Q: What is the starting design, and how does it sit on its target?

A: It is a 63-residue minibinder with three helices, and it has no reliable pose on the target, a DUF2087 domain-containing protein from Micrococcales. Every structure and binding effect here is computed rather than measured.

Target: MAPSDPGGLHWRRVLATLGNSHARTAYAQILLGAGLPELLPGVKEQQRSRALAALLASGLVEQRTPGGLVASETVFRELLAQQPRQPQTGPDRFLRLGRIVNYPANRAERRRLLERIAGEIAAPGEQLTEQQVNERLLDYADDVVLLRRYLVDFGLLQRTRSGSSYCLPPD

Starting binder: MSRSRSRRDRAIRRIILIEILLILVEKGYISDNRIYDILEAIAQKDEEGLEAAKRLLRRVERR

The two are predicted to dock like this:
Amino acid sequence: MAPSDPGGLHWRRVLATLGNSHARTAYAQILLGAGLPELLPGVKEQQRSRALAALLASGLVEQRTPGGLVASETVFRELLAQQPRQPQTGPDRFLRLGRIVNYPANRAERRRLLERIAGEIAAPGEQLTEQQVNERLLDYADDVVLLRRYLVDFGLLQRTRSGSSYCLPPD
Amino acid sequence: MSRSRSRRDRAIRRIILIEILLILVEKGYISDNRIYDILEAIAQKDEEGLEAAKRLLRRVERR
């Protein structure tokens, strides 16, 4: 935590602002079209003024006219631009919003994708039923049977001796 | 339920979700590139972004 970082990231200012309940409520009101006279009814003027000042300073809200407030249409794009975009390397390039777009044809790349998924669905030592495995794999693919078969075939998920549960391979 | 109340509830829920994700990024619980695509999708009111955020949060909770 670095409040003493004077050139700090927009993220820190946005986080601090949205952590305040009055500012968060006012932001929601502005998103729904509220103007300045409609903000935070029943809240003391000092607290209302602080909330609005925080929203303006963070960039979440813009004042385009003396009584006209709008939520910034660009603040999240600007925040993303302040984090240098990392080139996607490794398994993330085969995922879109956390779901598999395609399986790599290259076996080593496919293994890396599957390793990522195995580590995300199970903890070391955790035992899962087939239903639990399928429920977690549904977050990644519609065809959970295929994905589960790949994980087992690559040795990244092990079916227990009884066949009733699954776990990650031992360290 | 009126349309304006439902829209207000969705806007508030979107803000809360964005706040949670930003806190998790600052605290280091989320460190992969997927978070920025999810944040952009949520800001554009893309329903897939909301679902992706729910999936990410379930994963973080399991750890």
């Amino acid at each position: 935590m670095a409040p003493s970082d004077p050139g700090g990231l927009h993220w820190r200012r946005v986080l601090a602002t949205l952590g305040n309940s009055h500012a968060r409520t006012a932001y929601a009101q502005i998103l729904l079209g509220a103007g300045l006279p409609e903000l935070l009814p029943g809240v003391k003027e000092q607290q209302r003024s602080r909330a609005l000042a925080a929203l303006l300073a963070s960039g979440l809200v813009e004042q385009r006219t003396p009584g006209g407030l709008v939520a910034s249409e660009t603040v999240f794009r600007e925040l993303l631009a302040q984090q240098p975009r990392q080139p996607q390397t490794g398994p993330d390039r085969f995922l879109r919003l956390g779901r598999i777009v395609n399986y790599p044809a290259n076996r080593a790349e496919r293994r890396r994708l599957l390793e990522r998924i195995a580590g995300e669905i199970a903890a070391p030592g955790e035992q899962l039923t087939e239903q639990q495995v399928n429920e977690r794999l549904l977050d990644y693919a519609d065809d959970v049977v295929l994905l589960r078969r790949y994980l087992v075939d690559f040795g990244l998920l092990q079916r227990t001796r009884s066949g009733s549960s699954y776990c990650l391979p031992p360290d | 339920m009126s349309r304006s109340r439902s829209r207000r509830d969705r806007a508030i829920r979107r803000i809360i979700l964005i706040e949670i994700l930003l806190i998790l990024v600052e605290k280091g619980y989320i460190s992969d590139n997927r978070i920025y695509d999810i944040l952009e999708a949520i800001a554009q009111k893309d329903e897939e972004g909301l679902e992706a955020a729910k999936r990410l949060l379930r994963r973080v909770e399991r750890r």

Substitutions are always in the binder, and each variant is compared with the baseline, the best design so far.

Q: L39N/R58L changes helices 2 and 3, where no contacts can yet be assigned. Is weaker binding predicted?

A: Yes, weaker binding is predicted. The pose stays uncertain, so contacts cannot say why.

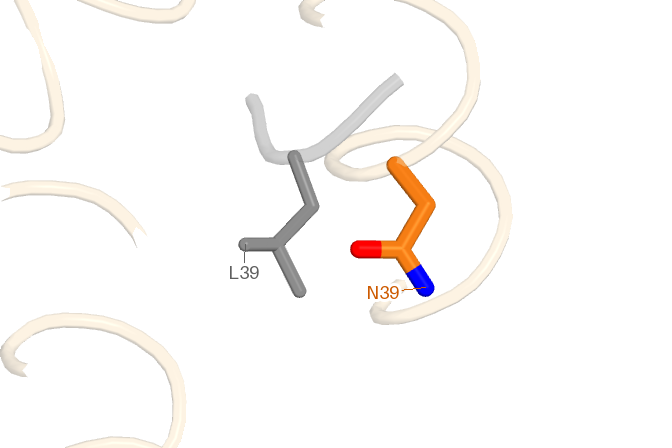
L39N, with the old binder laid onto the new pose, old side chain gray and new orange; target residues, blue in these close-ups, are too distant to appear. Only one of the repeated predictions is pictured each time, with dashes for its possible hydrogen bonds; some don't hold up in repeat predictions, and the text doesn't count them.

Q: Does R7T/N33S, at two other unplaced residues, impair predicted binding?

A: No, predicted binding is about the same, still without a settled pose. The starting design remains the baseline.

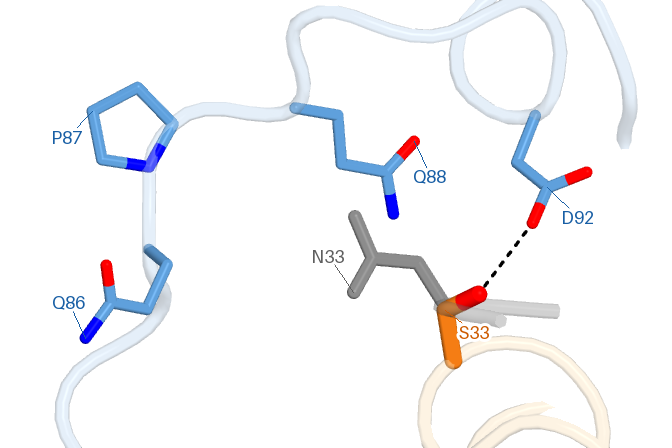
N33S with target Q86, P87, Q88 and D92.

Q: Is Y36H/D37Q, also at unplaced residues, expected to give the target a stronger partner?

A: Yes, a far stronger one is predicted, and it becomes the baseline. A defined pose appears: H36 packs against target L80 and R85 and hydrogen-bonds to the Q83 backbone, while Q37 only grazes target Q88 and L97. Histidine's compact, polar ring may suit this helix-to-loop junction, though both substitutions arrive together.

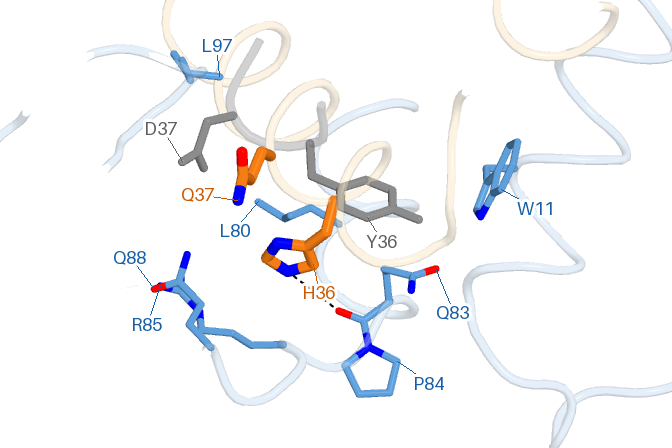
Y36H/D37Q with target L80, Q83, R85, Q88 and L97.

Q: L39 rests on target L79, and E40 touches target L80 and forms a salt bridge with R85. Is L39E/E40R expected to bind less well?

A: Yes, much weaker binding is expected, with no dependable pose. Probably a charge suits the leucine patch poorly, and R40 repels target R85.

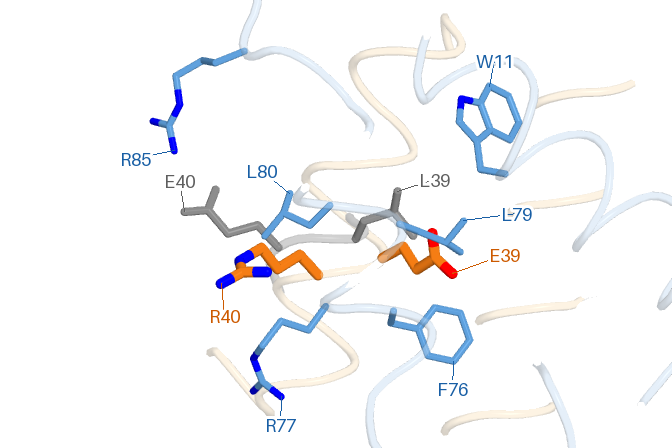
L39E/E40R laid onto the earlier pose, with target L79, L80 and R85.

Q: N33 brushes target Q86, and H36 holds target L80, Q83 and R85. Does N33I/H36F impair modelled binding?

A: Yes, binding is predicted to suffer. I33 grazes target D92, and F36 packs against target L80 and Q83, but its ring cannot make histidine's hydrogen bond. That may explain the decline, along with E40 losing its salt bridge to target R85.

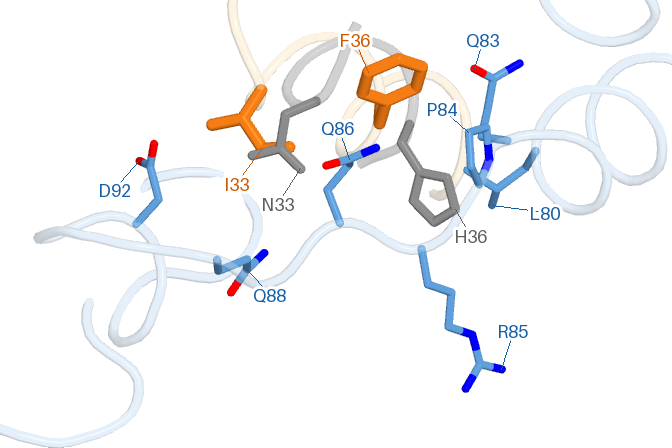
N33I/H36F with target L80, Q83, R85 and D92.

Q: I15 lies against target A28 and L31, and D32 skims target Q83. Is I15W/D32Y predicted to make a stronger partner?

A: No, a far weaker one is predicted, and the pose becomes uncertain. Either large ring might crowd the interface.

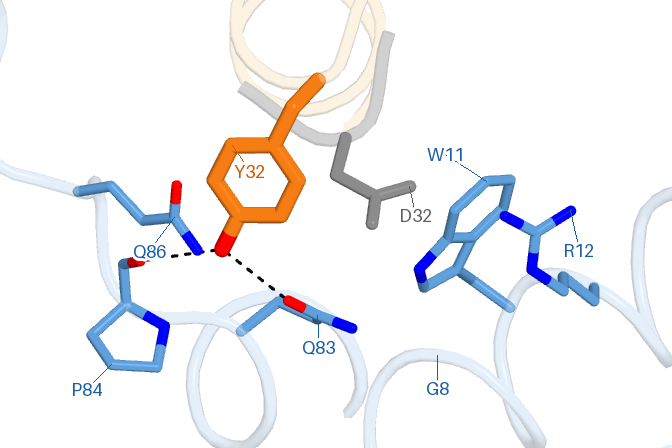
D32Y with target W11, R12 and Q83.

Q: I15T/R62K changes that same isoleucine, plus R62, which hydrogen-bonds to the target's E120 backbone and lies against R136 despite their like charges. Is weaker binding expected?

A: Yes, it is expected to be much weaker, with no clear placement. Threonine offers less nonpolar surface and lysine fewer hydrogen-bond donors; either could matter.

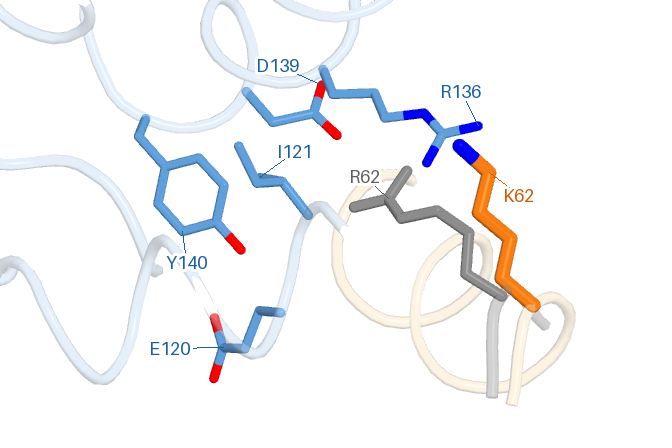
R62K laid onto the earlier pose, with target E120 and R136.

Q: E19 forms a salt bridge with target R24, and L39 touches target L79. Does E19P/L39I impair predicted binding?

A: Yes, modelled binding is impaired. The pose shifts, putting P19 on target L18 and F76 and I39 on target L80, while binder A11 leaves target L31 and L32. Proline removes the charge and probably distorts helix 1.

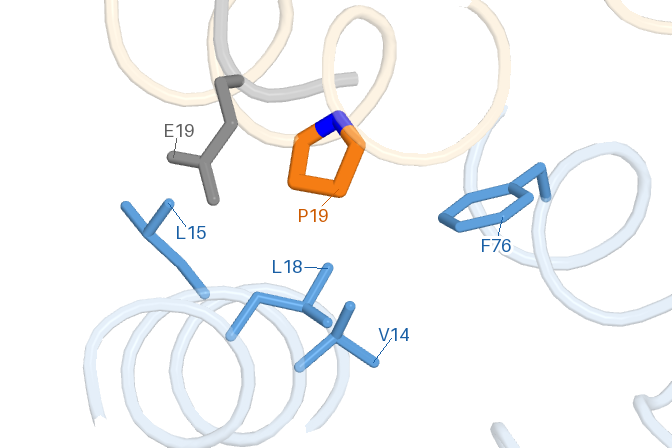
E19P, with the old binder laid onto the new pose, beside target L15, L18 and F76.

Q: E19Y/R58N replaces the salt-bridge partners of target R24 and D139. Is it modelled as a stronger partner?

A: No, it is predicted to be far weaker. Neither new residue keeps a steady contact, which suggests that at least one of those charge pairs matters.

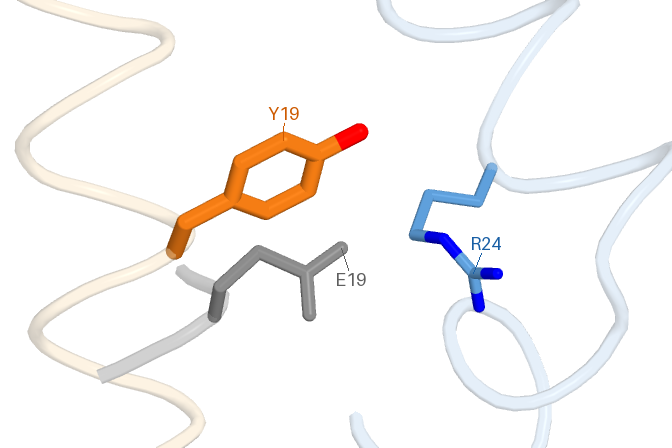
E19Y with target R24.

Q: I15 packs against target A28 and L31, and I18 against target L18 and Y27. Is I15Y/I18V expected to bind less well?

A: Yes, it is predicted to bind far less well, with no trustworthy pose. Tyrosine may be too bulky, while valine may leave a gap in this nonpolar patch.

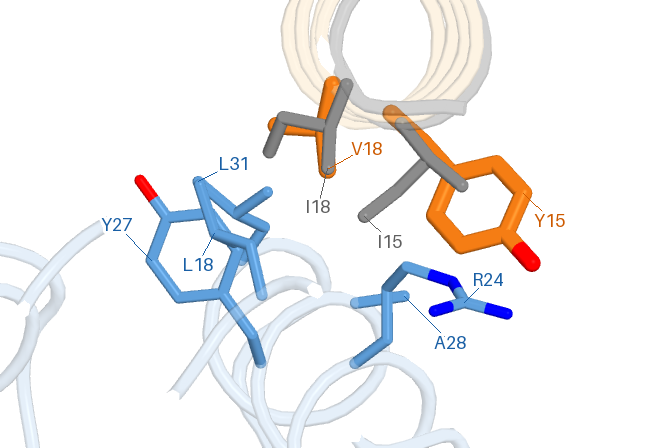
I15Y/I18V with target L18, Y27, A28 and L31.

Q: R14 hydrogen-bonds to target Y27 and touches L31 and F76, while A43 sits against target F76 and R77. Does R14K/A43E impair computed binding?

A: Yes, predicted binding is weaker, even though E43 gains a salt bridge with target R77. K14 keeps the packing but drops the hydrogen bond, possibly the greater loss.

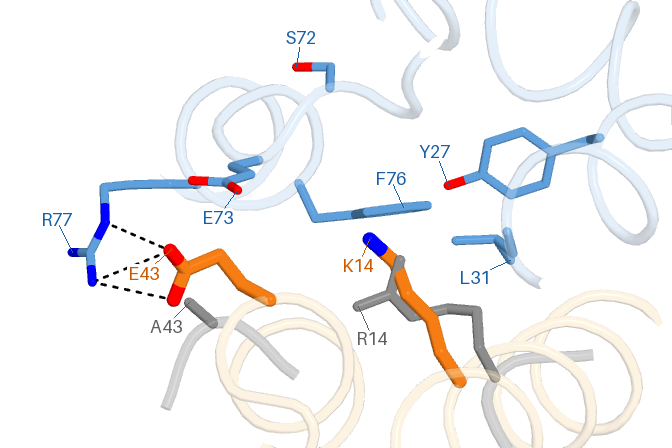
R14K/A43E with target Y27, L31, F76 and R77.

Q: D32 lightly touches target Q83, and I42 leans on target F76. Is D32I/I42V predicted to give a stronger partner?

A: No, a much weaker one is computed, without a firm pose. Valine may fall short of target F76, or aspartate may help start helix 2, a role that target contacts would not reveal.

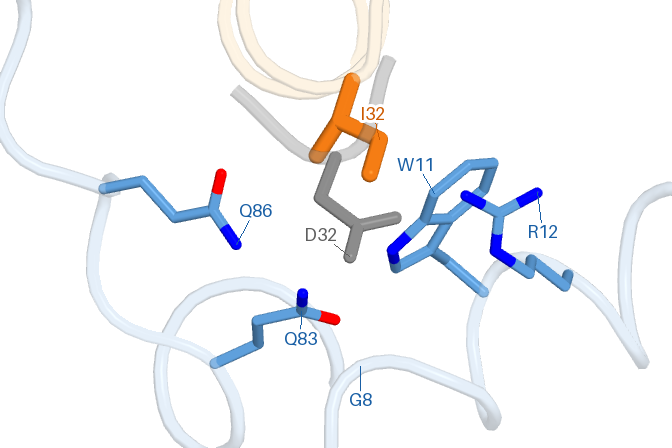
D32I with target W11, R12 and Q83.

Q: E48 and A52 both touch target L97. Is E48Q/A52I expected to bind less well?

A: Yes, weaker binding is expected. I52 still meets target L97, but Q48 has no lasting contact. The added bulk, or the lost negative charge near an arginine-rich target loop, could be responsible.

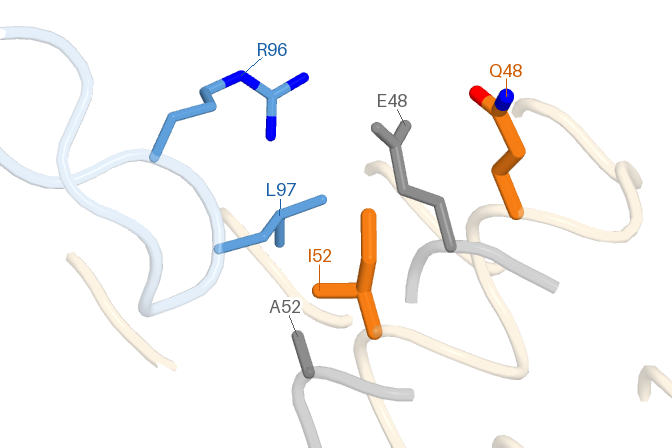
E48Q/A52I with target R96 and L97.

Q: R8 grazes target L32, and I15 covers target A28 and L31. Does R8K/I15A impair modelled binding?

A: Yes, predicted binding falls. K8 packs against target L32, but A15 scarcely reaches target A28, and R14 loses target F76. Alanine probably underfills the site.

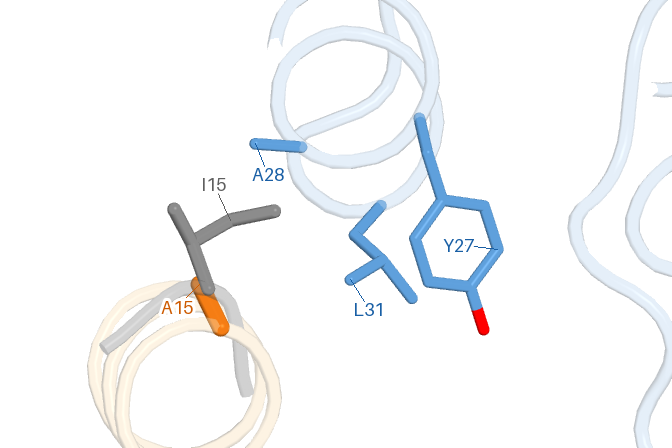
I15A with target Y27, A28 and L31.

Q: R14 and H36 both pack and hydrogen-bond, to target Y27 and Q83 respectively. Is R14W/H36Y expected to make a stronger partner?

A: No, a far weaker one is predicted. W14 finds no steady contact, and Y36 only skims target L80 and Q83. Both hydrogen bonds are gone, and larger rings apparently cannot compensate.

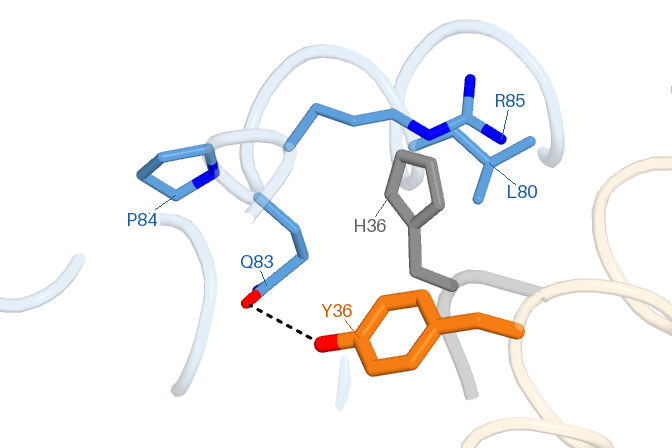
H36Y with target L80, Q83, P84 and R85.

Q: L39 touches target L79, and E40 meets target L80 and R85. Is weaker binding predicted for L39Y/E40I?

A: Yes, weaker binding is predicted. Y39 packs against target F76 and L80, and I40 keeps L80 but cannot form the salt bridge. Binder R59 also loses its hydrogen bonds to target G98 and Y140, so the cost may extend to helix 3.

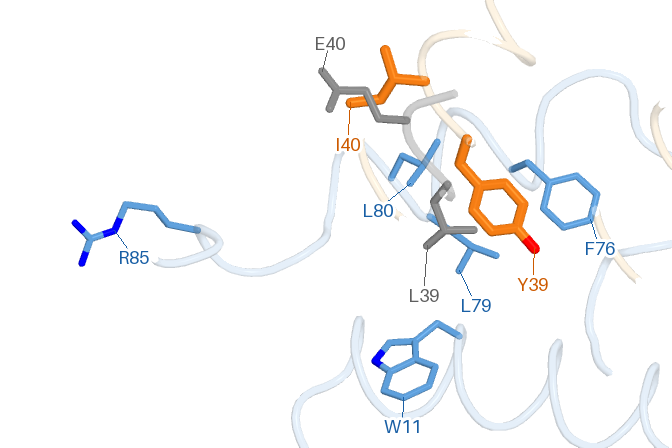
L39Y/E40I with target F76, L80 and R85.

Q: R7 brushes target I30, L31 and G33, and I15 rests on target A28 and L31. Does R7E/I15M impair computed binding?

A: No, it improves predicted binding and becomes the baseline. M15 spans target R24, Y27, A28 and L31. E7 makes no steady contact, but binder R3 now reaches target L32 and G33. A long, flexible side chain plausibly fits position 15 better than rings or short ones, though R7E may contribute.

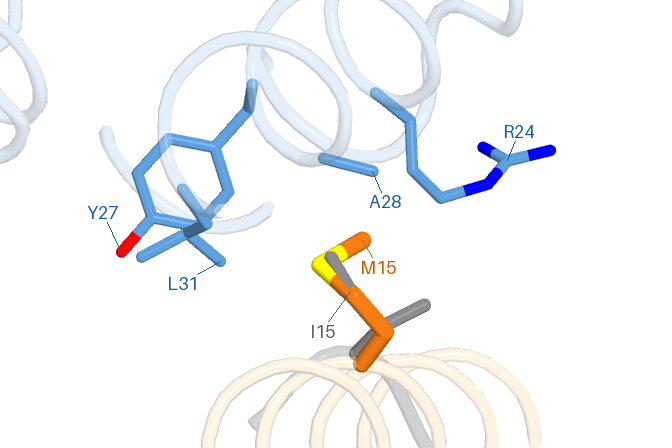
I15M with target R24, Y27, A28 and L31.

Q: In this baseline, D32 grazes target Q86, and L39 nestles among target W11, F76, L79 and L80. Is D32L/L39Y expected to give a stronger partner?

A: No, a far weaker one is predicted, with no reliable pose. Tyrosine may crowd the site, but the earlier L39Y variant keeps a pose, whereas every variant replacing D32 loses it. That casts suspicion on D32L without isolating it.

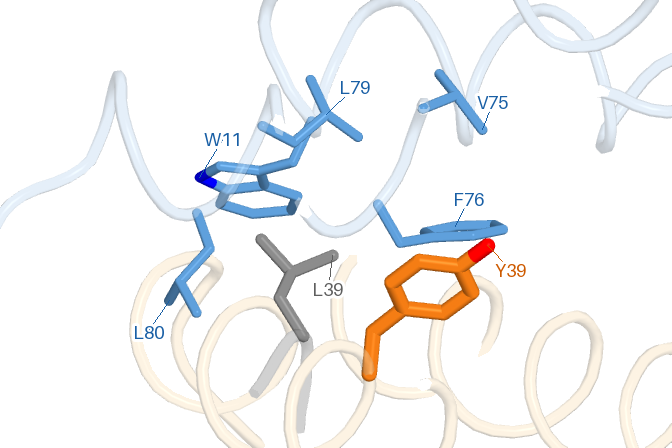
L39Y laid onto the earlier pose, with target W11, F76, L79 and L80.

Q: Q37 barely reaches target L97, and I38 has no steady target contact. Is Q37D/I38M expected to bind less well?

A: No, better binding is expected, and this becomes the baseline. D37 forms salt bridges with target R85 and R96 and packs against L97, while M38 makes no regular contact. E40 loses its bridge to target R85, and E48 its bridge to R96. Aspartate probably suits this positive loop, and since it is the starting residue, H36 looks the likelier source of the earlier large gain.

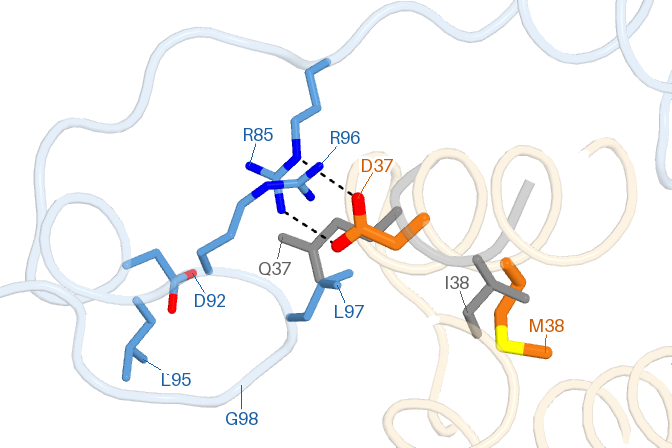
Q37D/I38M with target R85, R96 and L97.

Q: Which design is best overall?

A: That last variant, which carries R7E/I15M/Y36H/I38M relative to the start. It has a confidently modelled interface and is predicted to bind far better than the starting design.

Final binder: MSRSRSERDRAIRRMILIEILLILVEKGYISDNRIHDMLEAIAQKDEEGLEAAKRLLRRVERR

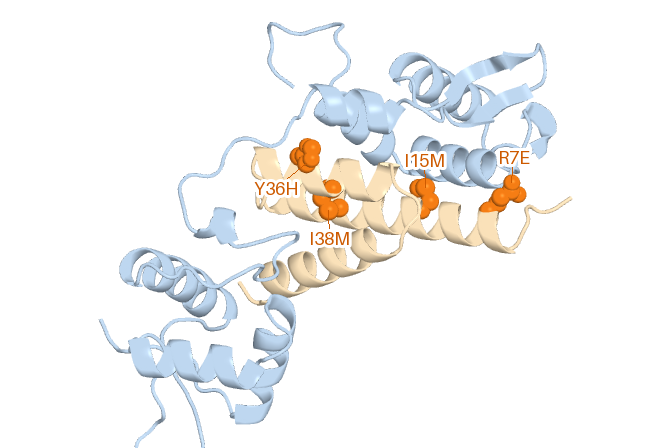
The final complex, target pale blue and binder pale orange, with side chains that differ from the start as orange spheres.

Q: What does this target want from a binder?

A: The predictions favor a nonpolar center with well-placed polar contacts around it, though paired substitutions leave each residue's share uncertain. On helix 1, they favor flexible M15 and nonpolar A11, I18, L21 and L22 over target L15, L18, Y27, A28 and L31. Binder R14 supplies a hydrogen bond to target Y27, and E19 a negative charge for target R24.

On helix 2, they favor H36 bonding to the target's loop backbone, aliphatic L39 and I42 against target W11, F76, L79 and L80, and acidic D37 and E40 facing target R85 and R96. On helix 3, binder R58 pairs with target D139, and R59 hydrogen-bonds to target G98 and Y140.

They argue against large rings or short side chains at binder position 15, phenylalanine or tyrosine at 36, proline at 19, losing the acid at 40, and hydrophobic replacements for D32, however little it touches the target.